Nanobody mutations at the surface of a Trichuris nuclear transport factor 2 domain

The surface covered by the binder comprised the exposed face of the target's long N-terminal helix, the loop and short helix that follow it, and a neighboring strand. The target was a nuclear transport factor 2 domain-containing protein from Trichuris, and the binder was a nanobody. All structures were computed, and each change in binding reflects how a structure prediction model judged a variant's interface, not a measurement.

Target sequence: MTEETSRDMTIASNVATLFLRLYHKRNLYGHLSREAENLFMPDAVLIFDGNQLTSVQNIAQFYRSVHNVTSEVIHCDAQLLRRPHMPYVVMAVVTIEVDETSATQKRVYHTLVLMKNDNHYKIKSAIVRHMPI

Starting nanobody: QVQLQESGGGLVQAGGSLRLSCAASGNSYGFLIMGWYRQAPGKEREFVAGIASIGIINYADSVKGRFTISRDNAKNTVYLQMNSLKPEDTAVYYCAVETLVGTRYLKTQLYWGQGTQVTVSS

In silico complex, binder last:
Amino acid sequence: MTEETSRDMTIASNVATLFLRLYHKRNLYGHLSREAENLFMPDAVLIFDGNQLTSVQNIAQFYRSVHNVTSEVIHCDAQLLRRPHMPYVVMAVVTIEVDETSATQKRVYHTLVLMKNDNHYKIKSAIVRHMPI
Amino acid sequence: QVQLQESGGGLVQAGGSLRLSCAASGNSYGFLIMGWYRQAPGKEREFVAGIASIGIINYADSVKGRFTISRDNAKNTVYLQMNSLKPEDTAVYYCAVETLVGTRYLKTQLYWGQGTQVTVSS
């Protein structure tokens, strides 16, 4: 693995980590959810349990409205795919989410496509599926 | 291990300015979020400002427009420029950093500085 590939994977992992924490009730990022638009490509699409959300503003607003949830990552697989002018990272992330109000637990599958934008990665696509334990 | 070195606190008159610095070292994954919190006597520690490695910035409402956070990724150093200081800004200011400690499970760890006193006199 080259040093450039390792750096790209680290940067993408940082973005994915921020994305997964957008709605944590006990968020030590301060008010990161107020700036959530910066995590997404302008043309990003979120599929949330089969419901499509487009527009960065709508995606960010959706995540600002979610709260009282905690999560823990139990699996993360990632692959850097090199296209001549547009490297991207595909990530498969599995979390266990707990609704703090009901104590209901769910296994949540995330498929993320992150594209390199300048010296950063941004989310181009997210598919999120909640499943029973 | 992550180590934090804070500097820049002190005593200043209301309306004045101070610049805080916090240099972080000891992590190969870089720093996901760097930020500043403060704690006044008898109060809970509160968020002041945060900056993510990708440049996302957030401020507490009470400091927005007066404080500016920035980071130098090459030096792993975060700065807080505090302008138009008020007596209610008097507090111990803590640098905080969060970093990945592994990418397989996206695990993170939060580290705190020792704190630096900022006192704003009337």

Numbering is sequential along each chain and follows no antibody scheme. At the start, the binder's CDR1 rested on the long helix, CDR2 reached target Glu35 and Leu39, and CDR3 ran across to the strand around target Cys76. Each trial was built on, and compared with, the current lead.

Trial 1 introduced I54P in CDR2, where isoleucine had packed against target Val15 and Leu18. The variant was a poorer predicted binder. It could not be placed reliably on the target, perhaps because proline constrained the loop and offered less reach toward this hydrophobic patch.

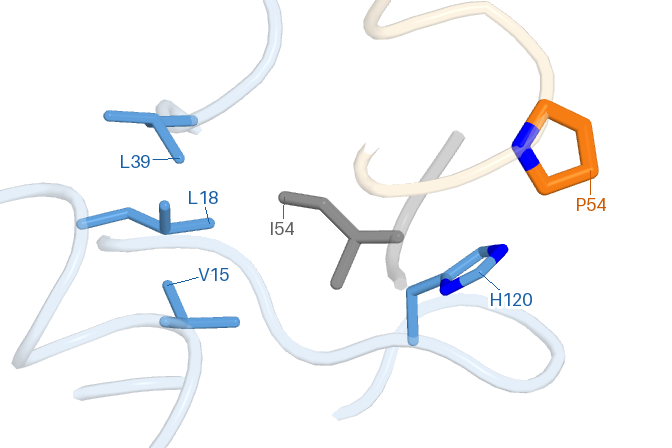
I54P overlaid on the earlier pose near target Val15, Leu18 and Leu39, with the old side chain gray, the new one orange and target residues blue. Each close-up shows one of several predicted models, with close polar atoms joined by dashes; only those that persist from model to model count as bonds in the text.

In trial 2, T99L replaced a CDR3 threonine that had no consistent contact with the target. The modelled interface improved greatly, and the variant became the current lead. Leu99 made no consistent contact either, but binder Tyr29 now packed against target Arg7 and Ile11 and hydrogen-bonded through its backbone to Asn14, while some packing on Leu18 and Asn14 was lost elsewhere. The effect was probably indirect, through the way the loops supported one another.

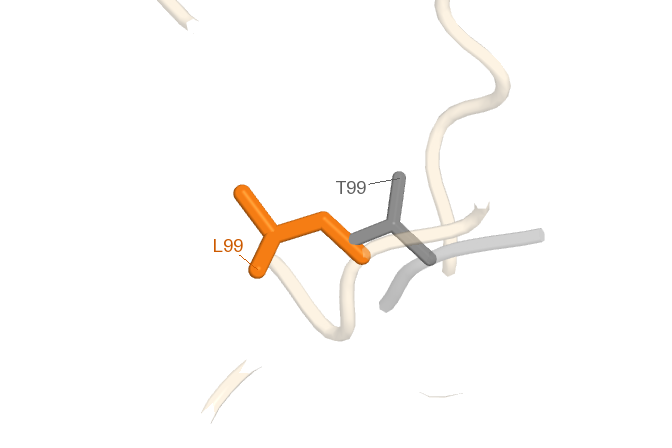
T99L, with no target residue near enough to be drawn.

Trial 3 combined Y29L, I33T, L100I and L106Q. Binder Tyr29 had lain along the long helix, Ile33 against the target's own Tyr29, Leu100 against Thr10 and Ser13, and Leu106 against Ser13, Val73 and Cys76. The set was predicted to be severely damaging. No dependable complex emerged, plausibly because several nonpolar contacts were disturbed at once.

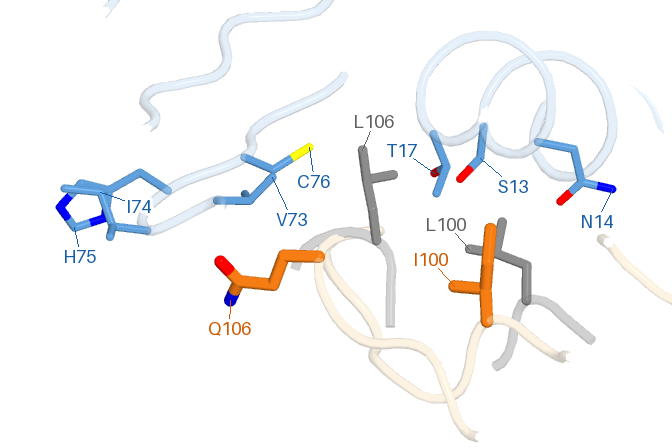
L106Q and L100I near target Ser13, Asn14, Val73 and Cys76.

Trial 4 tested I56V, shortening a CDR2 side chain that had packed on target Leu32 and Glu35. By the model, this variant was less likely to bind. Valine kept Glu35 but exchanged target Leu32 for Tyr29. Binder Ile54 shifted from Asn38 toward Leu18, while binder Phe47 and Ala52 lost contacts with Leu28 and Leu18, respectively. The cost may have come from this repacking more than from valine itself.

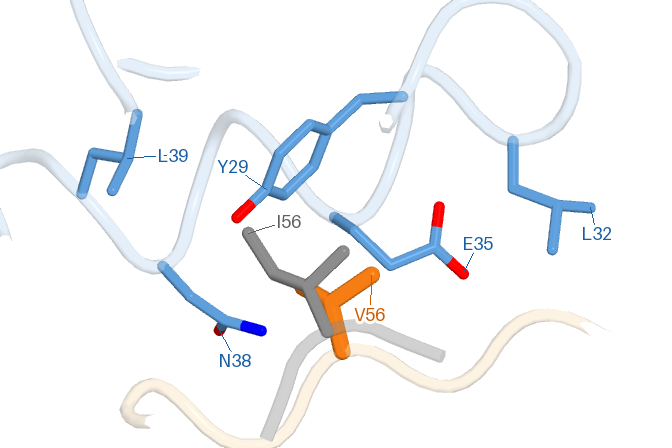
I56V among target Tyr29, Leu32, Glu35 and Leu39.

Trial 5 brought together G30S, G102D and T103K. Binder Gly30 had grazed target Thr10 and Asn14, Thr103 had brushed Ser13 and Cys76, and Gly102 had no lasting contact. The combination was predicted to be advantageous and was carried forward. Lys103 packed against target Thr10 and hydrogen-bonded to it, whereas Ser30 remained marginal and Asp102 found no regular partner. Lysine's long chain and polar tip seemed suited to this end of the helix, although its contribution was not isolated.

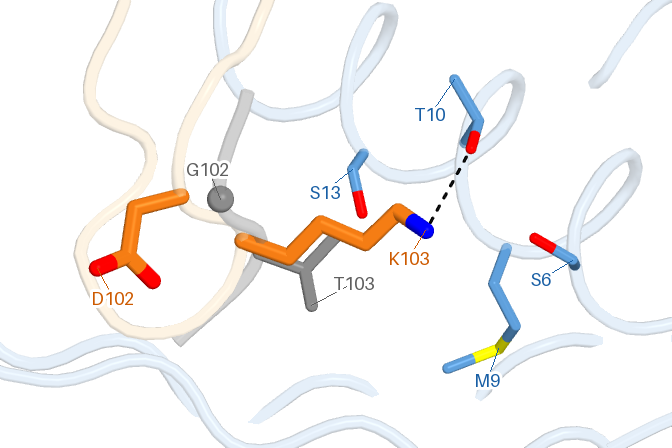
T103K and G102D near target Ser6, Met9, Thr10 and Ser13.

The mutations in trial 6 were I54L, I56R and R104Y. Both isoleucines had touched target Leu39, Ile56 had also met Glu35, and Arg104 had formed a backbone-to-backbone hydrogen bond with Cys76. The modelled interface deteriorated sharply, leaving no trustworthy pose. Although arginine might in principle pair with Glu35, its bulk and charge may have suited the packing beside Leu39 poorly.

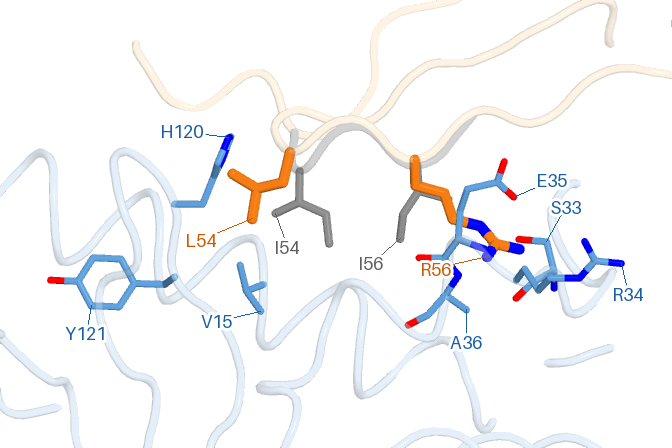
I56R and I54L overlaid on the earlier pose near target Val15, Arg34, Glu35 and Ala36.

Trial 7 applied Y29Q, Y105F, L106A and T108S. Binder Tyr29 had covered target Arg7, Thr10 and Ile11, Tyr105 had rested on Ile74, Leu106 had packed against Val73, Cys76 and Val93, and Thr108 had hydrogen-bonded to Arg21. The result was a much poorer predicted binder whose position could not be established. Removing the ring at 29 and most of the side chain at 106 seemed likelier causes than the two conservative substitutions.

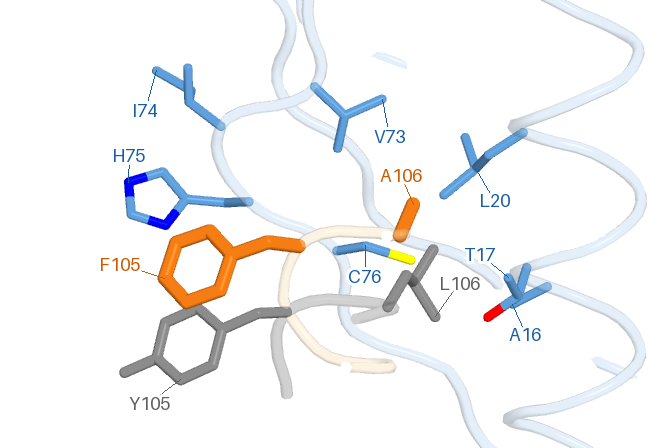
L106A and Y105F near target Leu20, Val73, Ile74 and Cys76.

In trial 8, S30L, I56L, K103Q and R104G altered binder residues that had contacted, in turn, target Thr10 and Asn14 (lightly), Glu35 and Leu39, Thr10, and the Cys76 backbone. The model made binding far less likely. Yet Leu30 packed on Thr10, Leu56 added Ala36, Gln103 hydrogen-bonded to Met9, Thr10 and Ser13, and Gly104 retained the backbone bond. Binder Tyr29 lost Ile11 and Leu100 lost Asn14, but the contacts did not readily explain so large a decline.

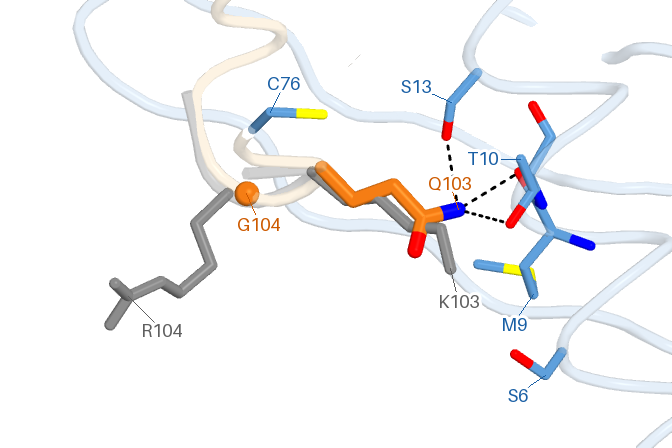
K103Q and R104G near target Met9, Thr10, Ser13 and Cys76.

Trial 9 comprised L32Y, I33R and L106Q. Binder Leu32 had sat on target Asn14, Thr17 and Leu18, Ile33 on Leu18 and Tyr29, and Leu106 on Val73, Cys76 and Val93. The modelled interface deteriorated markedly, and the arrangement of the chains became uncertain. Larger or more polar groups were probably difficult to bury against these largely nonpolar surfaces.

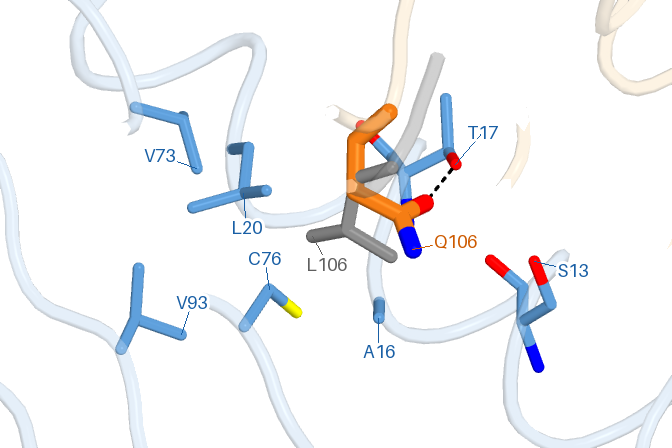
L106Q near target Leu20, Val73, Cys76 and Val93.

Trial 10 made L32Q, L100Q and K103R along the long helix, where binder Leu32 had touched Asn14, Thr17 and Leu18, Leu100 had touched Ser13 and Asn14, and Lys103 had bonded to Thr10. Together they were predicted to be highly damaging. Gln32 gained a hydrogen bond to Asn14 but left Leu18, Gln100 only skimmed the helix, and Arg103 packed there without the Thr10 bond. The new polar contact apparently did not repay the lost leucine packing.

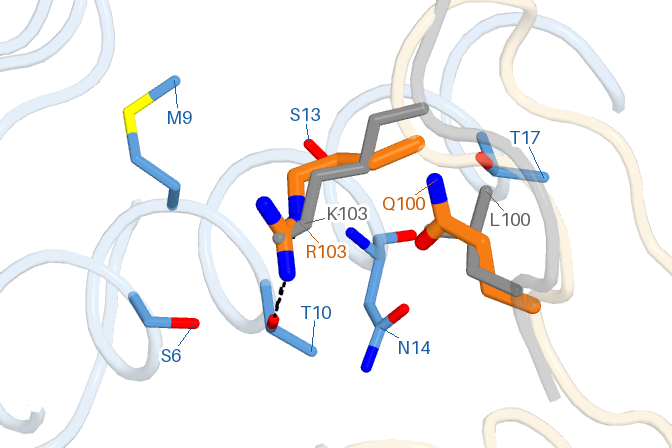
K103R and L100Q near target Met9, Thr10, Ser13 and Asn14.

Trial 11 joined I33V, S53N, I57L and L106T. Binder Ile33 had packed on target Leu18 and Tyr29, and Leu106 on Val73, Cys76 and Val93, while Ser53 and Ile57 lay loosely beside Asn14 and Glu35, respectively. This variant was far less likely to bind, by the model. The nanobody shifted, Val33 moved onto the target loop, Thr106 barely reached Val73, and binder Tyr29 lost its packing on the helix. Asn53 and Leu57 stayed peripheral. A weaker hold at 106 may have allowed the slip.

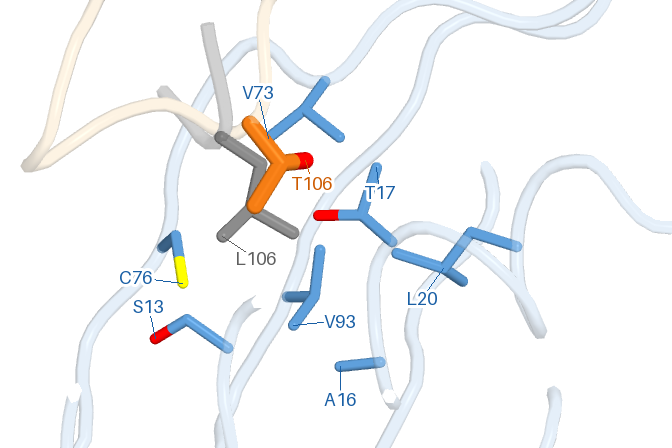
L106T near target Thr17, Leu20, Val73 and Cys76.

Trial 12 introduced I33G, I56V, Y105T and L110D. Binder Ile33 had contacted target Leu18 and Tyr29, Ile56 had contacted Glu35 and Leu39, Tyr105 had lain on Ile74, and Leu110 had no persistent partner. The variant was a better predicted binder and became the current lead. Gly33, Thr105 and Asp110 touched the target only lightly, and Val56 packed on target Leu32 and Glu35. Binder Leu32 now reached target Tyr29, binder Asn58 bonded to that residue's backbone, and Ile54 regained Leu18. Glycine may have made room for the target's tyrosine, though no mutation could be credited separately. I56V had been unfavorable alone in an earlier lead, so its effect was either context-dependent or outweighed.

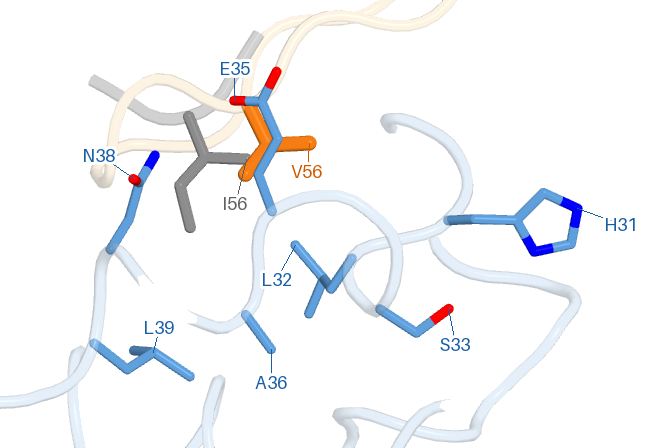
I56V near target Leu32, Glu35, Asn38 and Leu39.

In trial 13, Y29N, G33A, G35L and R104W replaced the binder tyrosine on the helix, two glycines close to target Leu28, and the arginine whose backbone bonded to Cys76. A much poorer predicted binder resulted. Its pose was unresolved, possibly because the helix lost its aromatic partner while new side chains crowded the target loop.

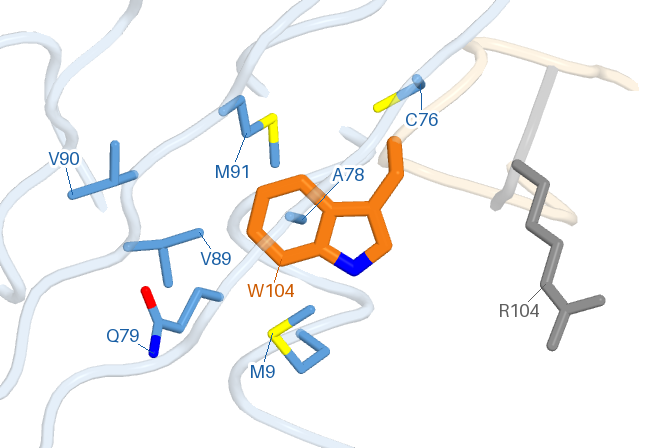
R104W overlaid on the earlier pose near target Met9, Cys76, Ala78 and Met91.

Trial 14 combined Y29R, L32T, I51S and G55S. Binder Tyr29 and Leu32 had together covered the helix from Arg7 to Leu18, whereas Ile51 had only grazed target Tyr29, and Gly55 target Glu35 and Asn38. The modelled interface deteriorated severely. No credible placement remained, most plausibly because both main CDR1 contacts were replaced by more polar residues.

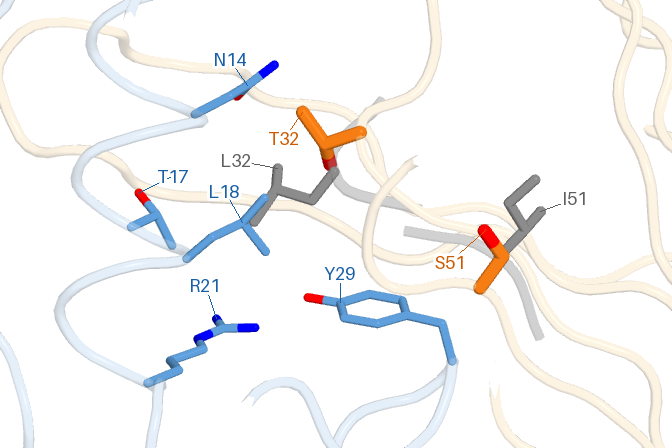
L32T and I51S overlaid on the earlier pose near target Asn14, Thr17, Leu18 and Tyr29.

Trial 15 tested D110R, reversing the charge of a CDR3 residue that had lightly touched target Leu28. This single mutation was predicted to be very damaging, and the model no longer settled on a pose. So faint a contact did not explain the effect, although arginine may have been repelled by the basic stretch preceding Leu28, which includes target Arg21, Lys25 and Arg26.

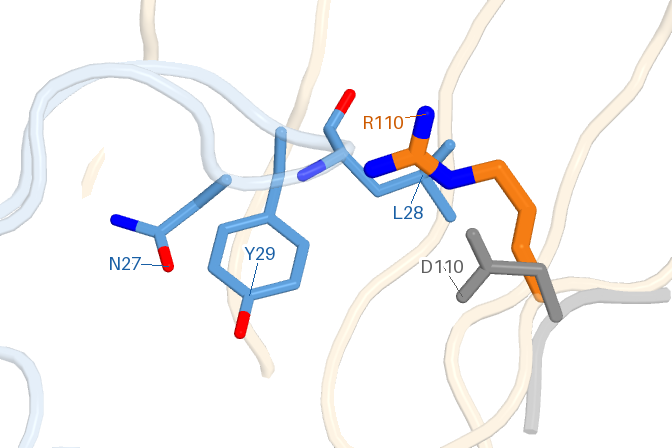
D110R overlaid on the earlier pose near target Asn27, Leu28 and Tyr29.

The best design overall came from trial 12 and carried G30S, I33G, I56V, T99L, G102D, T103K, Y105T and L110D. It was a far better predicted binder than the starting nanobody, with a confidently modelled interface.

Final nanobody: QVQLQESGGGLVQAGGSLRLSCAASGNSYSFLGMGWYRQAPGKEREFVAGIASIGVINYADSVKGRFTISRDNAKNTVYLQMNSLKPEDTAVYYCAVELLVDKRTLKTQDYWGQGTQVTVSS

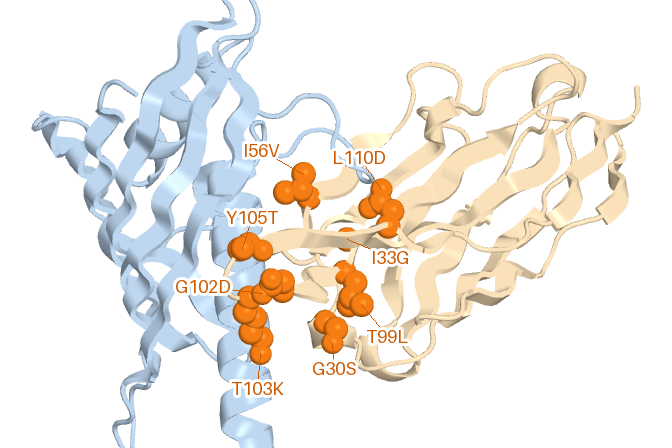
The final complex, with the target pale blue, the binder pale orange and side chains differing from the start shown as orange spheres.

For this target, the predictions favored aromatic and aliphatic packing along the long helix, supplied by binder Tyr29, Leu32, Ile54 and Leu100, with Leu106 against target Val73 and Cys76. Binder Tyr37, Phe47 and Trp112 offered further aromatic surface to the loop around target Leu28 and Tyr29. Polar contacts accompanied this packing: binder Glu98 and Thr108 with target Arg21, Lys103 with Thr10, Asn58 with the loop backbone, and the backbone of Arg104 with Cys76. The favored design also had glycine at 33, a branched aliphatic residue at 56 and aspartate at 110. Single mutations gave the firmest guidance, supporting leucine at 99 and arguing against proline at 54 and arginine at 110. The predictions also disfavored replacing binder Tyr29 or Leu32, or putting a small or polar residue at 106, although those changes were only ever tested alongside others.